Client: The target is a bacterial 4Fe-4S Mo/W bis-MGD-type domain-containing protein, possibly just one domain of it: METRELICIGCPMGCPLKVEMENGEVVSVSGNTCKRGDVYARKEVTNPTRIVTSSVIVEGGSLAAVSVKTKEDIPKGKIFDIMKELKGVKVNAPVHIGDVILSNVAGTGVDIIATKNVL

The starting design is a 67-residue minibinder: NIERAALAFAAILIGDEDAVLKVINIRPKRDDPRYIEVTVRVDGKDGREYYVFVYDPENDIFWVEHN

Folding the sequences together gives this model.
């Protein structure tokens, strides 16, 4: 009885999708041009998760910032809290790929790790 | 200026000083209107790629999402 409208984030094209649900379960997905849109829609309405990449400030290094990411998937609803914890974070050089920048970010059990070296 | 900030963020992620970066679209994020989507085209040694950044104007932070 419920219909949800989504925009696929599997590619920059952003296909419009419709998901029909009954009693919390997916009945159908339409509007997708490929299987990725179908898979995305089914997961998005039941258990939306993301890996997120951002950056933090580096002090005393060859560059003033370094890219970071969540090591694993995190609940989509936690992104706001994660970004609030990342806001204004500063680390000292050197930074190496895989360094833990924040542990257990926003209570997710997932660490934020560096994705590049900054010496 | 959001375009300049988005290009600076892209430069951090890419790490290729010679890549050509261009903002090609800015729109509200459809699934969460608190945020802005900024699309950046990257022309680098591996060809042309597109990145969709999410921007939070309240906290002044960018990120990229993957599912």
């Amino acid at each position: 009885m419920e219909t949800r409208e989504l925009i696929c984030i599997g590619c920059p094209m952003g296909c419009p999708l419709k998901v029909e649900m009954e009693n919390g379960e997916v009945v159908s997905v339409s509007g997708n041009t490929c299987k990725r849109g179908d898979v995305y829609a089914r997961k998005e309405v039941t258990n939306p998760t993301r890996i997120v990449t951002s950056s933090v400030i580096v002090e005393g290094g060859s560059l003033a910032a370094v890219s970071v990411k969540t090591k694993e998937d995190i609940p989509k609803g936690k992104i706001f809290d994660i970004m609030k914890e990342l806001k204004g974070v500063k680390v000292n050089a050197p930074v190496h790929i895989g360094d833990v920048i924040l542990s257990n970010v926003a209570g997710t059990g997932v660490d934020i790790i560096a994705t590049k070296n900054v010496l | 200026n959001i375009e300049r900030a988005a290009l600076a963020f892209a430069a951090i992620l890419i790490g290729d000083e010679d890549a050509v970066l261009k903002v090609i679209n800015i729109r509200p994020k459809r699934d969460d209107p608190r945020y802005i989507e900024v699309t950046v085209r990257v022309d680098g040694k591996d060809g042309r790629e597109y990145y969709v950044f999410v921007y939070d104007p309240e906290n002044d932070i960018f990120w990229v999402e993957h599912n």

How does it sit?

Consultant: All structures and outcomes here are computed, not measured. The binder's fourth strand pairs with the target's strand, with backbone hydrogen bonds from Phe62, Val64 and His66 to target Ser54, Thr53 and Ile51. Between them, Trp63 rests on target Val52, Ile79 and Met83, and Glu65 forms a salt bridge with target Arg50. Binder Ile61 meets target Met83 and Leu86, while the first helix presents Phe9, Ile12 and Leu13.

Client: What happens with tyrosine in place of Phe9, methionine in place of Ile12, arginine in place of Leu13 and valine in place of Arg30?

Consultant: The variant ranks far lower, with no reliable pose. Binder Phe9 lies against target Ser54 and Ser55, and Ile12 against target Ser55 and Ala65 through Ser67. Added length and polarity may disturb that fit, but no single substitution can be blamed.

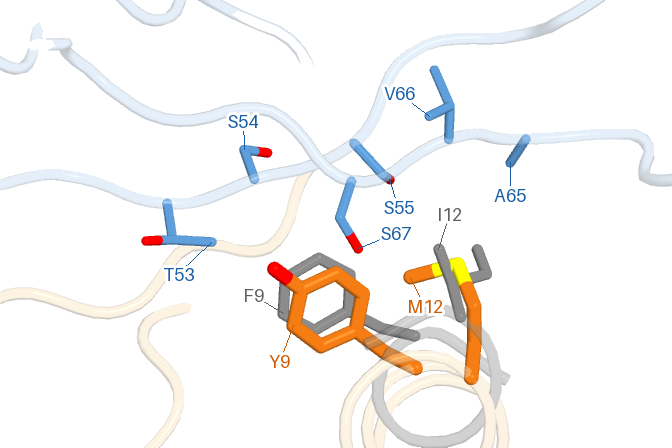
Methionine in place of Ile12 and tyrosine in place of Phe9 near target Ser54, Ser55 and Val66, with old side chains gray, new ones orange and target residues blue. Throughout, dashed lines are the polar contacts of just the one model drawn; the discussion ignores those that don't recur across predictions.

Client: And isoleucine in place of Val20, phenylalanine in place of Tyr35, arginine in place of Val64 and glutamine in place of His66?

Consultant: This ranks higher and becomes the best design so far. In a binder loop, Phe35 settles against target Phe80, which tyrosine only grazes; losing the hydroxyl may suit that nonpolar neighbor. Binder Arg64 and Gln66 keep the strand pairing, though Gln66 gives up packing on target Ile51, and position 20 stays off the interface. All four carry forward, their separate effects unknown.

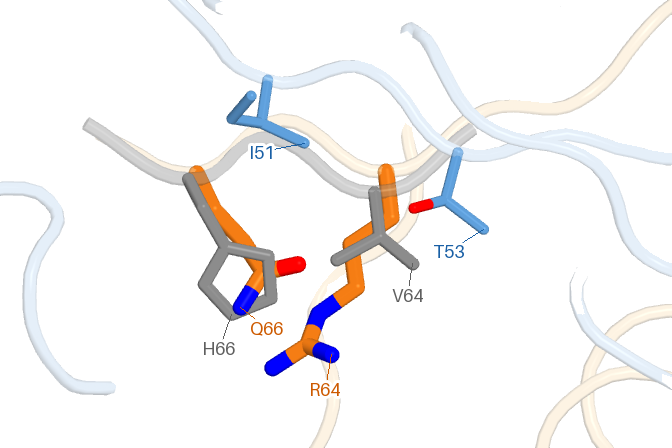
Glutamine in place of His66 and arginine in place of Val64, beside target Ile51 and Thr53.

Client: Tyrosine in place of Phe9, isoleucine in place of Leu13, threonine in place of Ile14 and leucine in place of Arg30?

Consultant: Computed binding goes down sharply, and placement is uncertain. Binder Leu13 normally touches target Thr53 and Ser67, with a backbone hydrogen bond to target Lys116. Branching near the helix backbone could upset this, as could the hydroxyl on Tyr9.

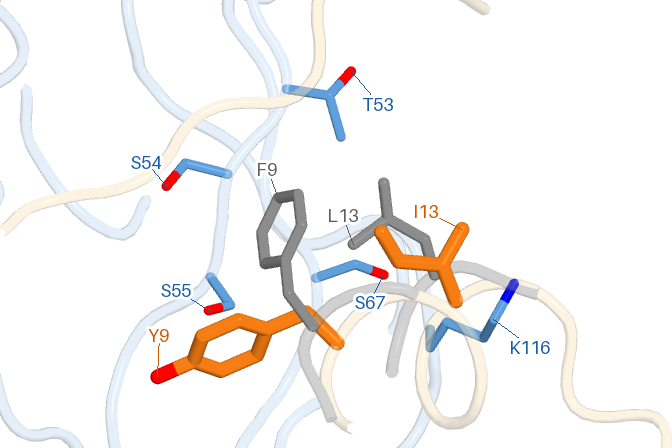
Tyrosine in place of Phe9 and isoleucine in place of Leu13, overlaid on the earlier pose near target Thr53, Ser54 and Lys116.

Client: Glutamine in place of Phe9, leucine in place of Asp56, threonine in place of Arg64 and lysine in place of Glu65?

Consultant: These are predicted to be strongly deleterious, leaving no dependable pose. The helix loses an aromatic ring, and binder Lys65 puts a positive charge where glutamate pairs with target Arg50. Either could contribute.

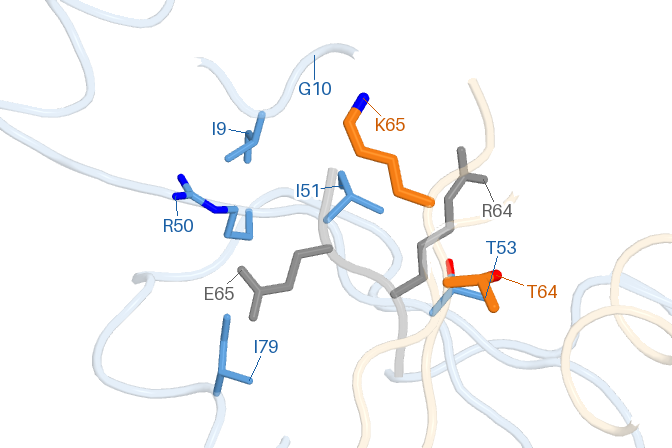
Lysine in place of Glu65 and threonine in place of Arg64, overlaid on the earlier pose near target Arg50, Thr53 and Ile79.

Client: Serine in place of Asn1, arginine in place of Ala8, proline in place of Arg30 and threonine in place of Gly44?

Consultant: The set is predicted to be beneficial and joins the best design so far. No new side chain steadily contacts the target, and Pro30 drops arginine's contact with target Ile7. Binder Asn67 leaves target Tyr40 and gains Arg50 and a hydrogen bond to Glu44, while binder Lys29 approaches the like-charged target Lys76. Proline may stiffen its loop, but the contacts do not clearly explain the gain.

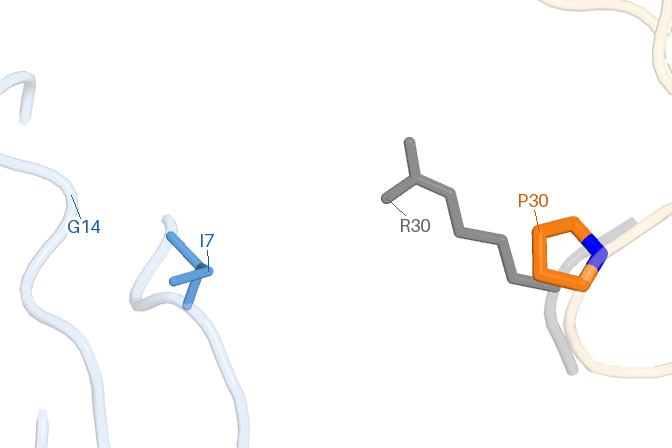
Proline in place of Arg30, with target Ile7 and Gly14.

Client: Methionine in place of Phe35, glutamine in place of Phe62, asparagine in place of Arg64 and arginine in place of Glu65?

Consultant: It ranks much lower, without a trustworthy pose. The ring against target Phe80 is gone, asparagine is a poor strand former, and binder Arg65 may repel target Arg50.

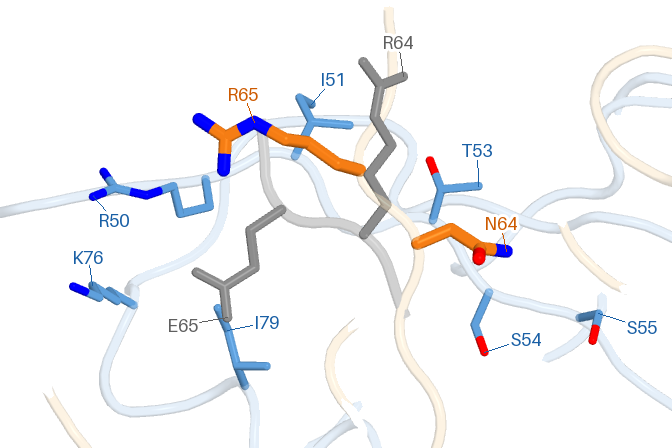
Arginine in place of Glu65 and asparagine in place of Arg64, overlaid on the earlier pose near target Arg50 and Thr53.

Client: Methionine in place of Asp31, phenylalanine in place of Arg34, lysine in place of Arg64 and leucine in place of Glu65?

Consultant: Computed binding goes down a long way. The binder loop loses Asp31's salt bridge to target Lys76, and Phe34 finds no steady partner. Binder Leu65 keeps target Ile79 but trades Arg50 for Val52, while Lys64 preserves the pairing. Removing two acids from beside a basic surface is a plausible cost.

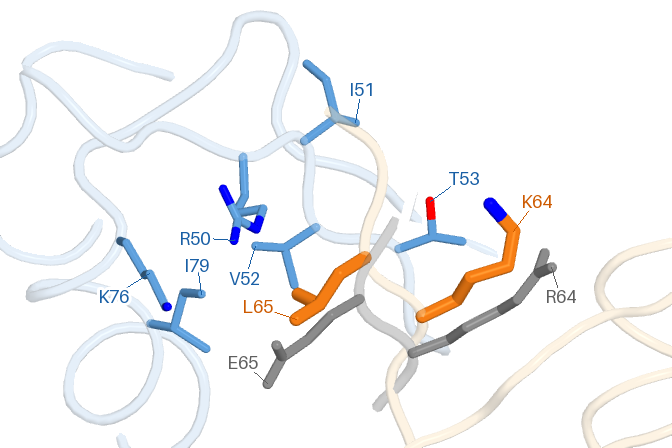
Leucine in place of Glu65 and lysine in place of Arg64, near target Arg50, Val52, Thr53 and Ile79.

Client: Glutamate in place of Ile14, tryptophan in place of Asn59, phenylalanine in place of Trp63 and tryptophan in place of Arg64?

Consultant: This variant ranks far lower. Binder Phe63 reaches the same target residues as tryptophan, but its smaller ring may fill the space less well. Binder Trp59 adds target Lys84 and Trp64 leans on target Thr53, yet Ile61 loses target Leu86 and Glu65 loses target Ile79.

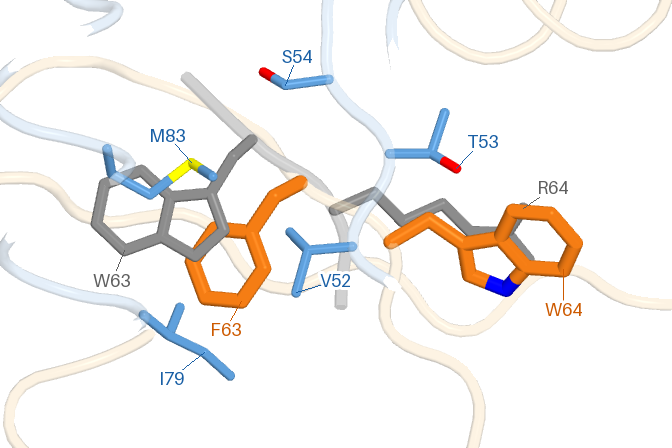
Phenylalanine in place of Trp63 and tryptophan in place of Arg64, near target Val52, Thr53, Ile79 and Met83.

Client: Lysine in place of Ile12, glutamine in place of Leu13, arginine in place of Glu65 and asparagine in place of Gln66?

Consultant: A large deleterious effect is predicted, with no clear placement. Binder Lys12 would bring charge against target Ala65 and Val66, and Arg65 would again face target Arg50, so both helix and strand may suffer.

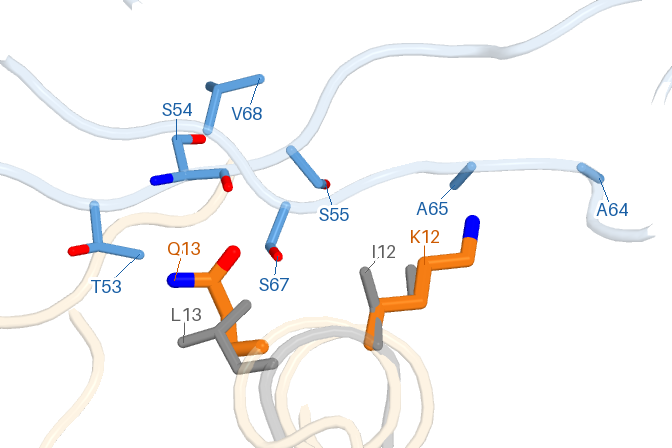
Lysine in place of Ile12 and glutamine in place of Leu13, overlaid on the earlier pose near target Thr53, Ala65 and Ser67.

Client: Glutamate in place of Leu13, leucine in place of Asp31, histidine in place of Phe62 and valine in place of Glu65?

Consultant: Computed binding goes down steeply. Binder Glu13 keeps leucine's contacts, and His62 adds a hydrogen bond to target Ser55. However, the salt bridge to target Lys76 disappears, Val65 misses target Ile79, and binder Phe9 and Ile12 leave target Ser55. The new bond apparently cannot compensate.

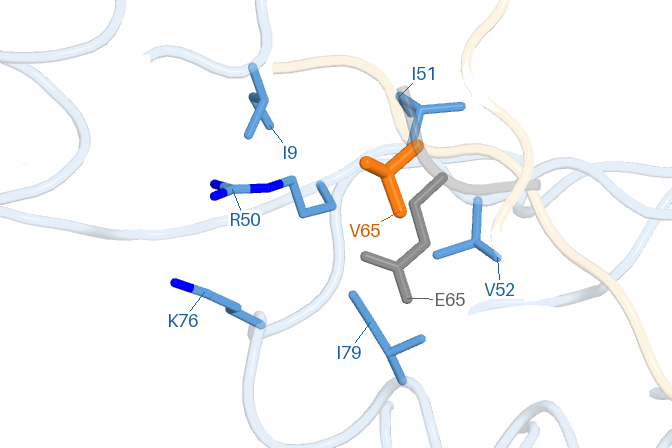
Valine in place of Glu65, near target Arg50, Lys76 and Ile79.

Client: Serine in place of Leu13, tryptophan in place of Arg34, aspartate in place of Asn59 and tryptophan in place of Arg64?

Consultant: It ranks lower. In its loop, binder Asp59 forms salt bridges with target Lys84 and Lys87. But little Ser13 hardly reaches the target, Ile12 loses target Ser55, and Trp34 makes no steady contact. A looser helix may outweigh the charge pairing.

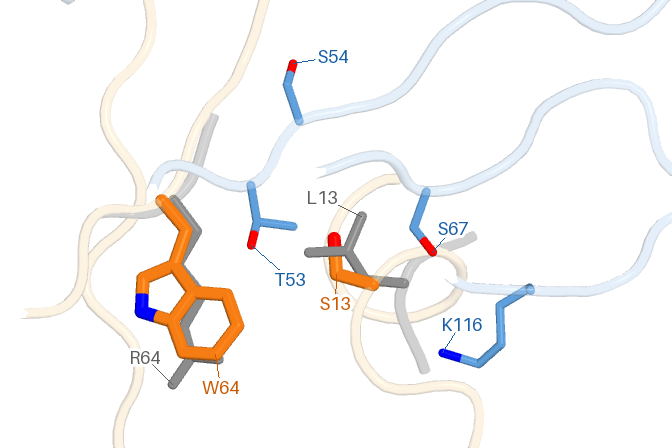
Serine in place of Leu13 and tryptophan in place of Arg64, near target Thr53, Ser67 and Lys116.

Client: Proline in place of Ile12, tyrosine in place of Asp31, tyrosine in place of Phe35 and aspartate in place of Glu65?

Consultant: The prediction is strongly deleterious, and the pose is unresolved. Proline probably distorts the binder helix where it meets target Val66, and Tyr31 cannot form the salt bridge to target Lys76.

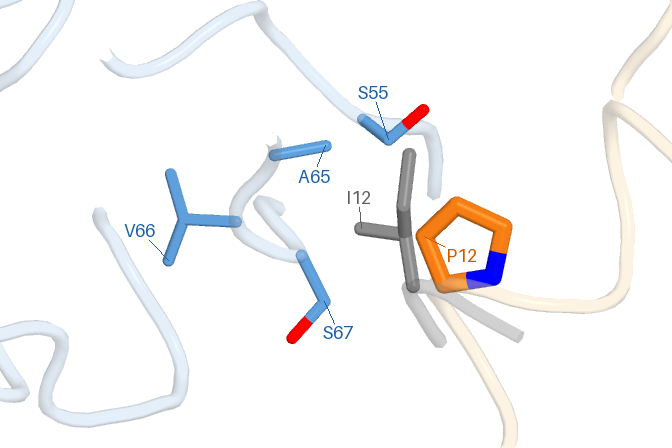
Proline in place of Ile12, near target Ser55, Ala65, Val66 and Ser67.

Client: Arginine in place of Ile61, tryptophan in place of Phe62, glutamine in place of Arg64 and aspartate in place of Glu65?

Consultant: Computed binding goes down. The strand pairing survives, and binder Asp65 still touches target Arg50 and Ile79. Binder Arg61 hydrogen-bonds to target Ser54 and Ser55 but abandons Met83, perhaps a poor exchange at a nonpolar patch. Binder Asn67 also loses target Ile9 and Arg50.

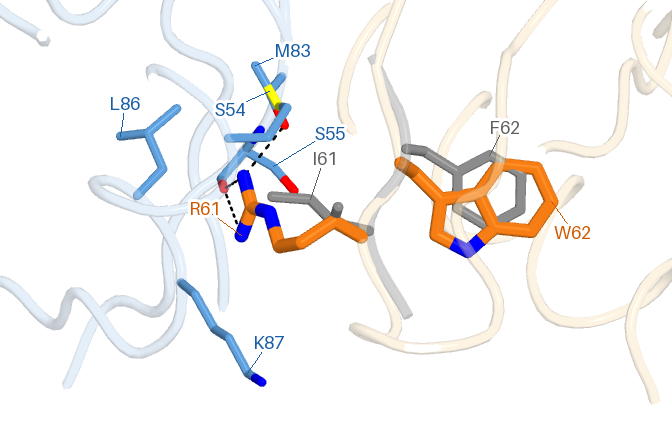
Arginine in place of Ile61 and tryptophan in place of Phe62, near target Ser54, Ser55, Met83 and Leu86.

Client: Methionine in place of Arg34, leucine in place of Phe35, valine in place of Ile61 and aspartate in place of Glu65?

Consultant: The variant ranks much lower and cannot be placed reliably. Smaller side chains at binder positions 35, 61 and 65 may together leave gaps along the target helix bearing Ile79, Phe80 and Met83.

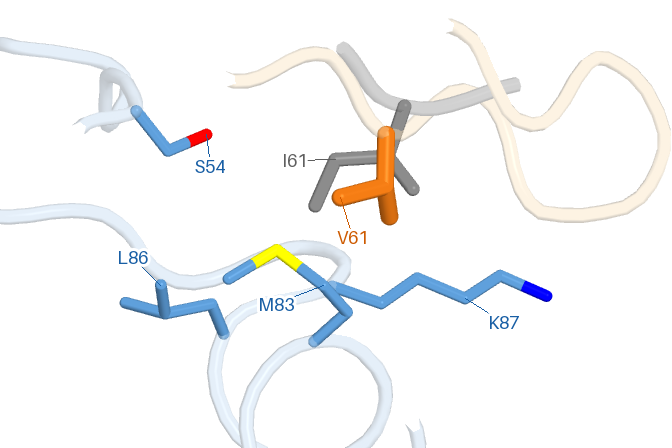
Valine in place of Ile61, overlaid on the earlier pose near target Met83 and Leu86.

Client: Asparagine in place of Ile12, methionine in place of Ile61, asparagine in place of Phe62 and asparagine in place of Gln66?

Consultant: These are predicted to be highly deleterious, with the pose in doubt. Binder Asn12 offers little nonpolar surface to target Val66, and two asparagines may weaken the pairing strand.

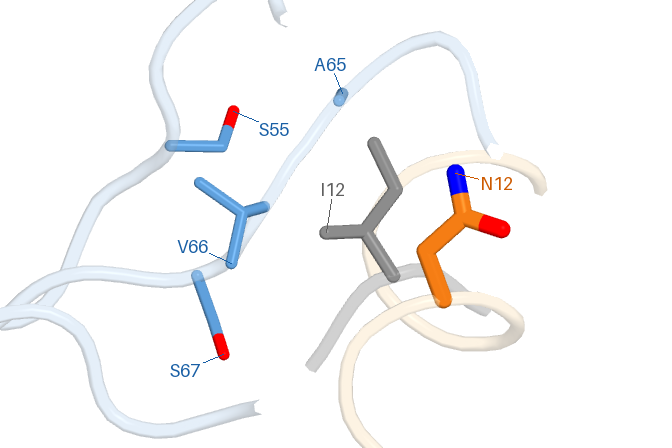
Asparagine in place of Ile12, overlaid on the earlier pose near target Ser55, Ala65 and Val66.

Client: Lysine in place of Arg34, phenylalanine in place of Asp56, proline in place of Arg64 and glutamine in place of Glu65?

Consultant: It ranks far lower, with no convincing pose. Proline has no backbone amide hydrogen, so binder Pro64 probably disrupts pairing with target Thr53. Binder Gln65 also removes the charge beside target Arg50.

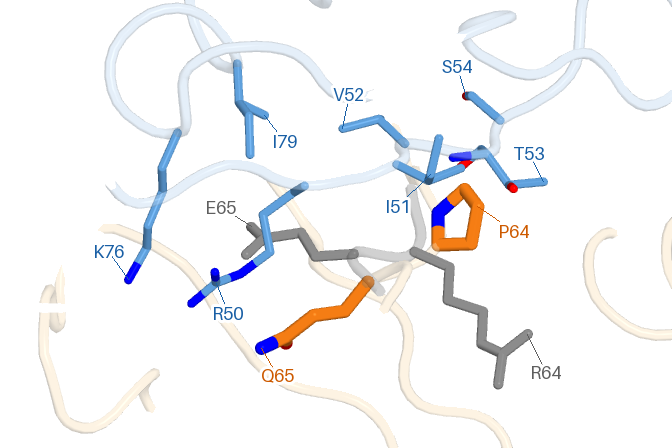
Proline in place of Arg64 and glutamine in place of Glu65, overlaid on the earlier pose near target Arg50 and Thr53.

Client: Which design is best overall?

Consultant: The one combining Ile20, Phe35, Arg64 and Gln66 with Ser1, Arg8, Pro30 and Thr44. It ranks higher than the start, and its interface is predicted with confidence: SIERAALRFAAILIGDEDAILKVINIRPKPDDPRFIEVTVRVDTKDGREYYVFVYDPENDIFWREQN

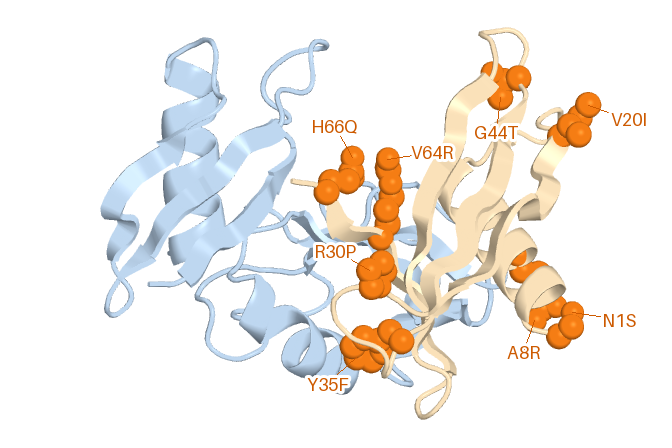
The final complex, target pale blue and binder pale orange, with side chains that differ from the start as orange spheres.

Client: What does this target want from a binder?

Consultant: The predictions favor an intact strand pairing with target Ile51, Thr53 and Ser54. Binder positions 62, 64 and 66 bond through the backbone and can keep those bonds with different side chains. Substantial nonpolar residues at binder positions 35, 61 and 63 cover the target's Ile79-to-Leu86 helix, while Phe9, Ile12 and Leu13 seat the binder's helix. Binder Asp31 and Glu65 suit target Lys76 and Arg50, and Asn59 hydrogen-bonds to target Lys87.

Since substitutions always come in groups, the cautions are inferences: avoid proline in the contact helix or pairing strand, positive charge at binder position 65, and trading close nonpolar packing for extra polar contacts.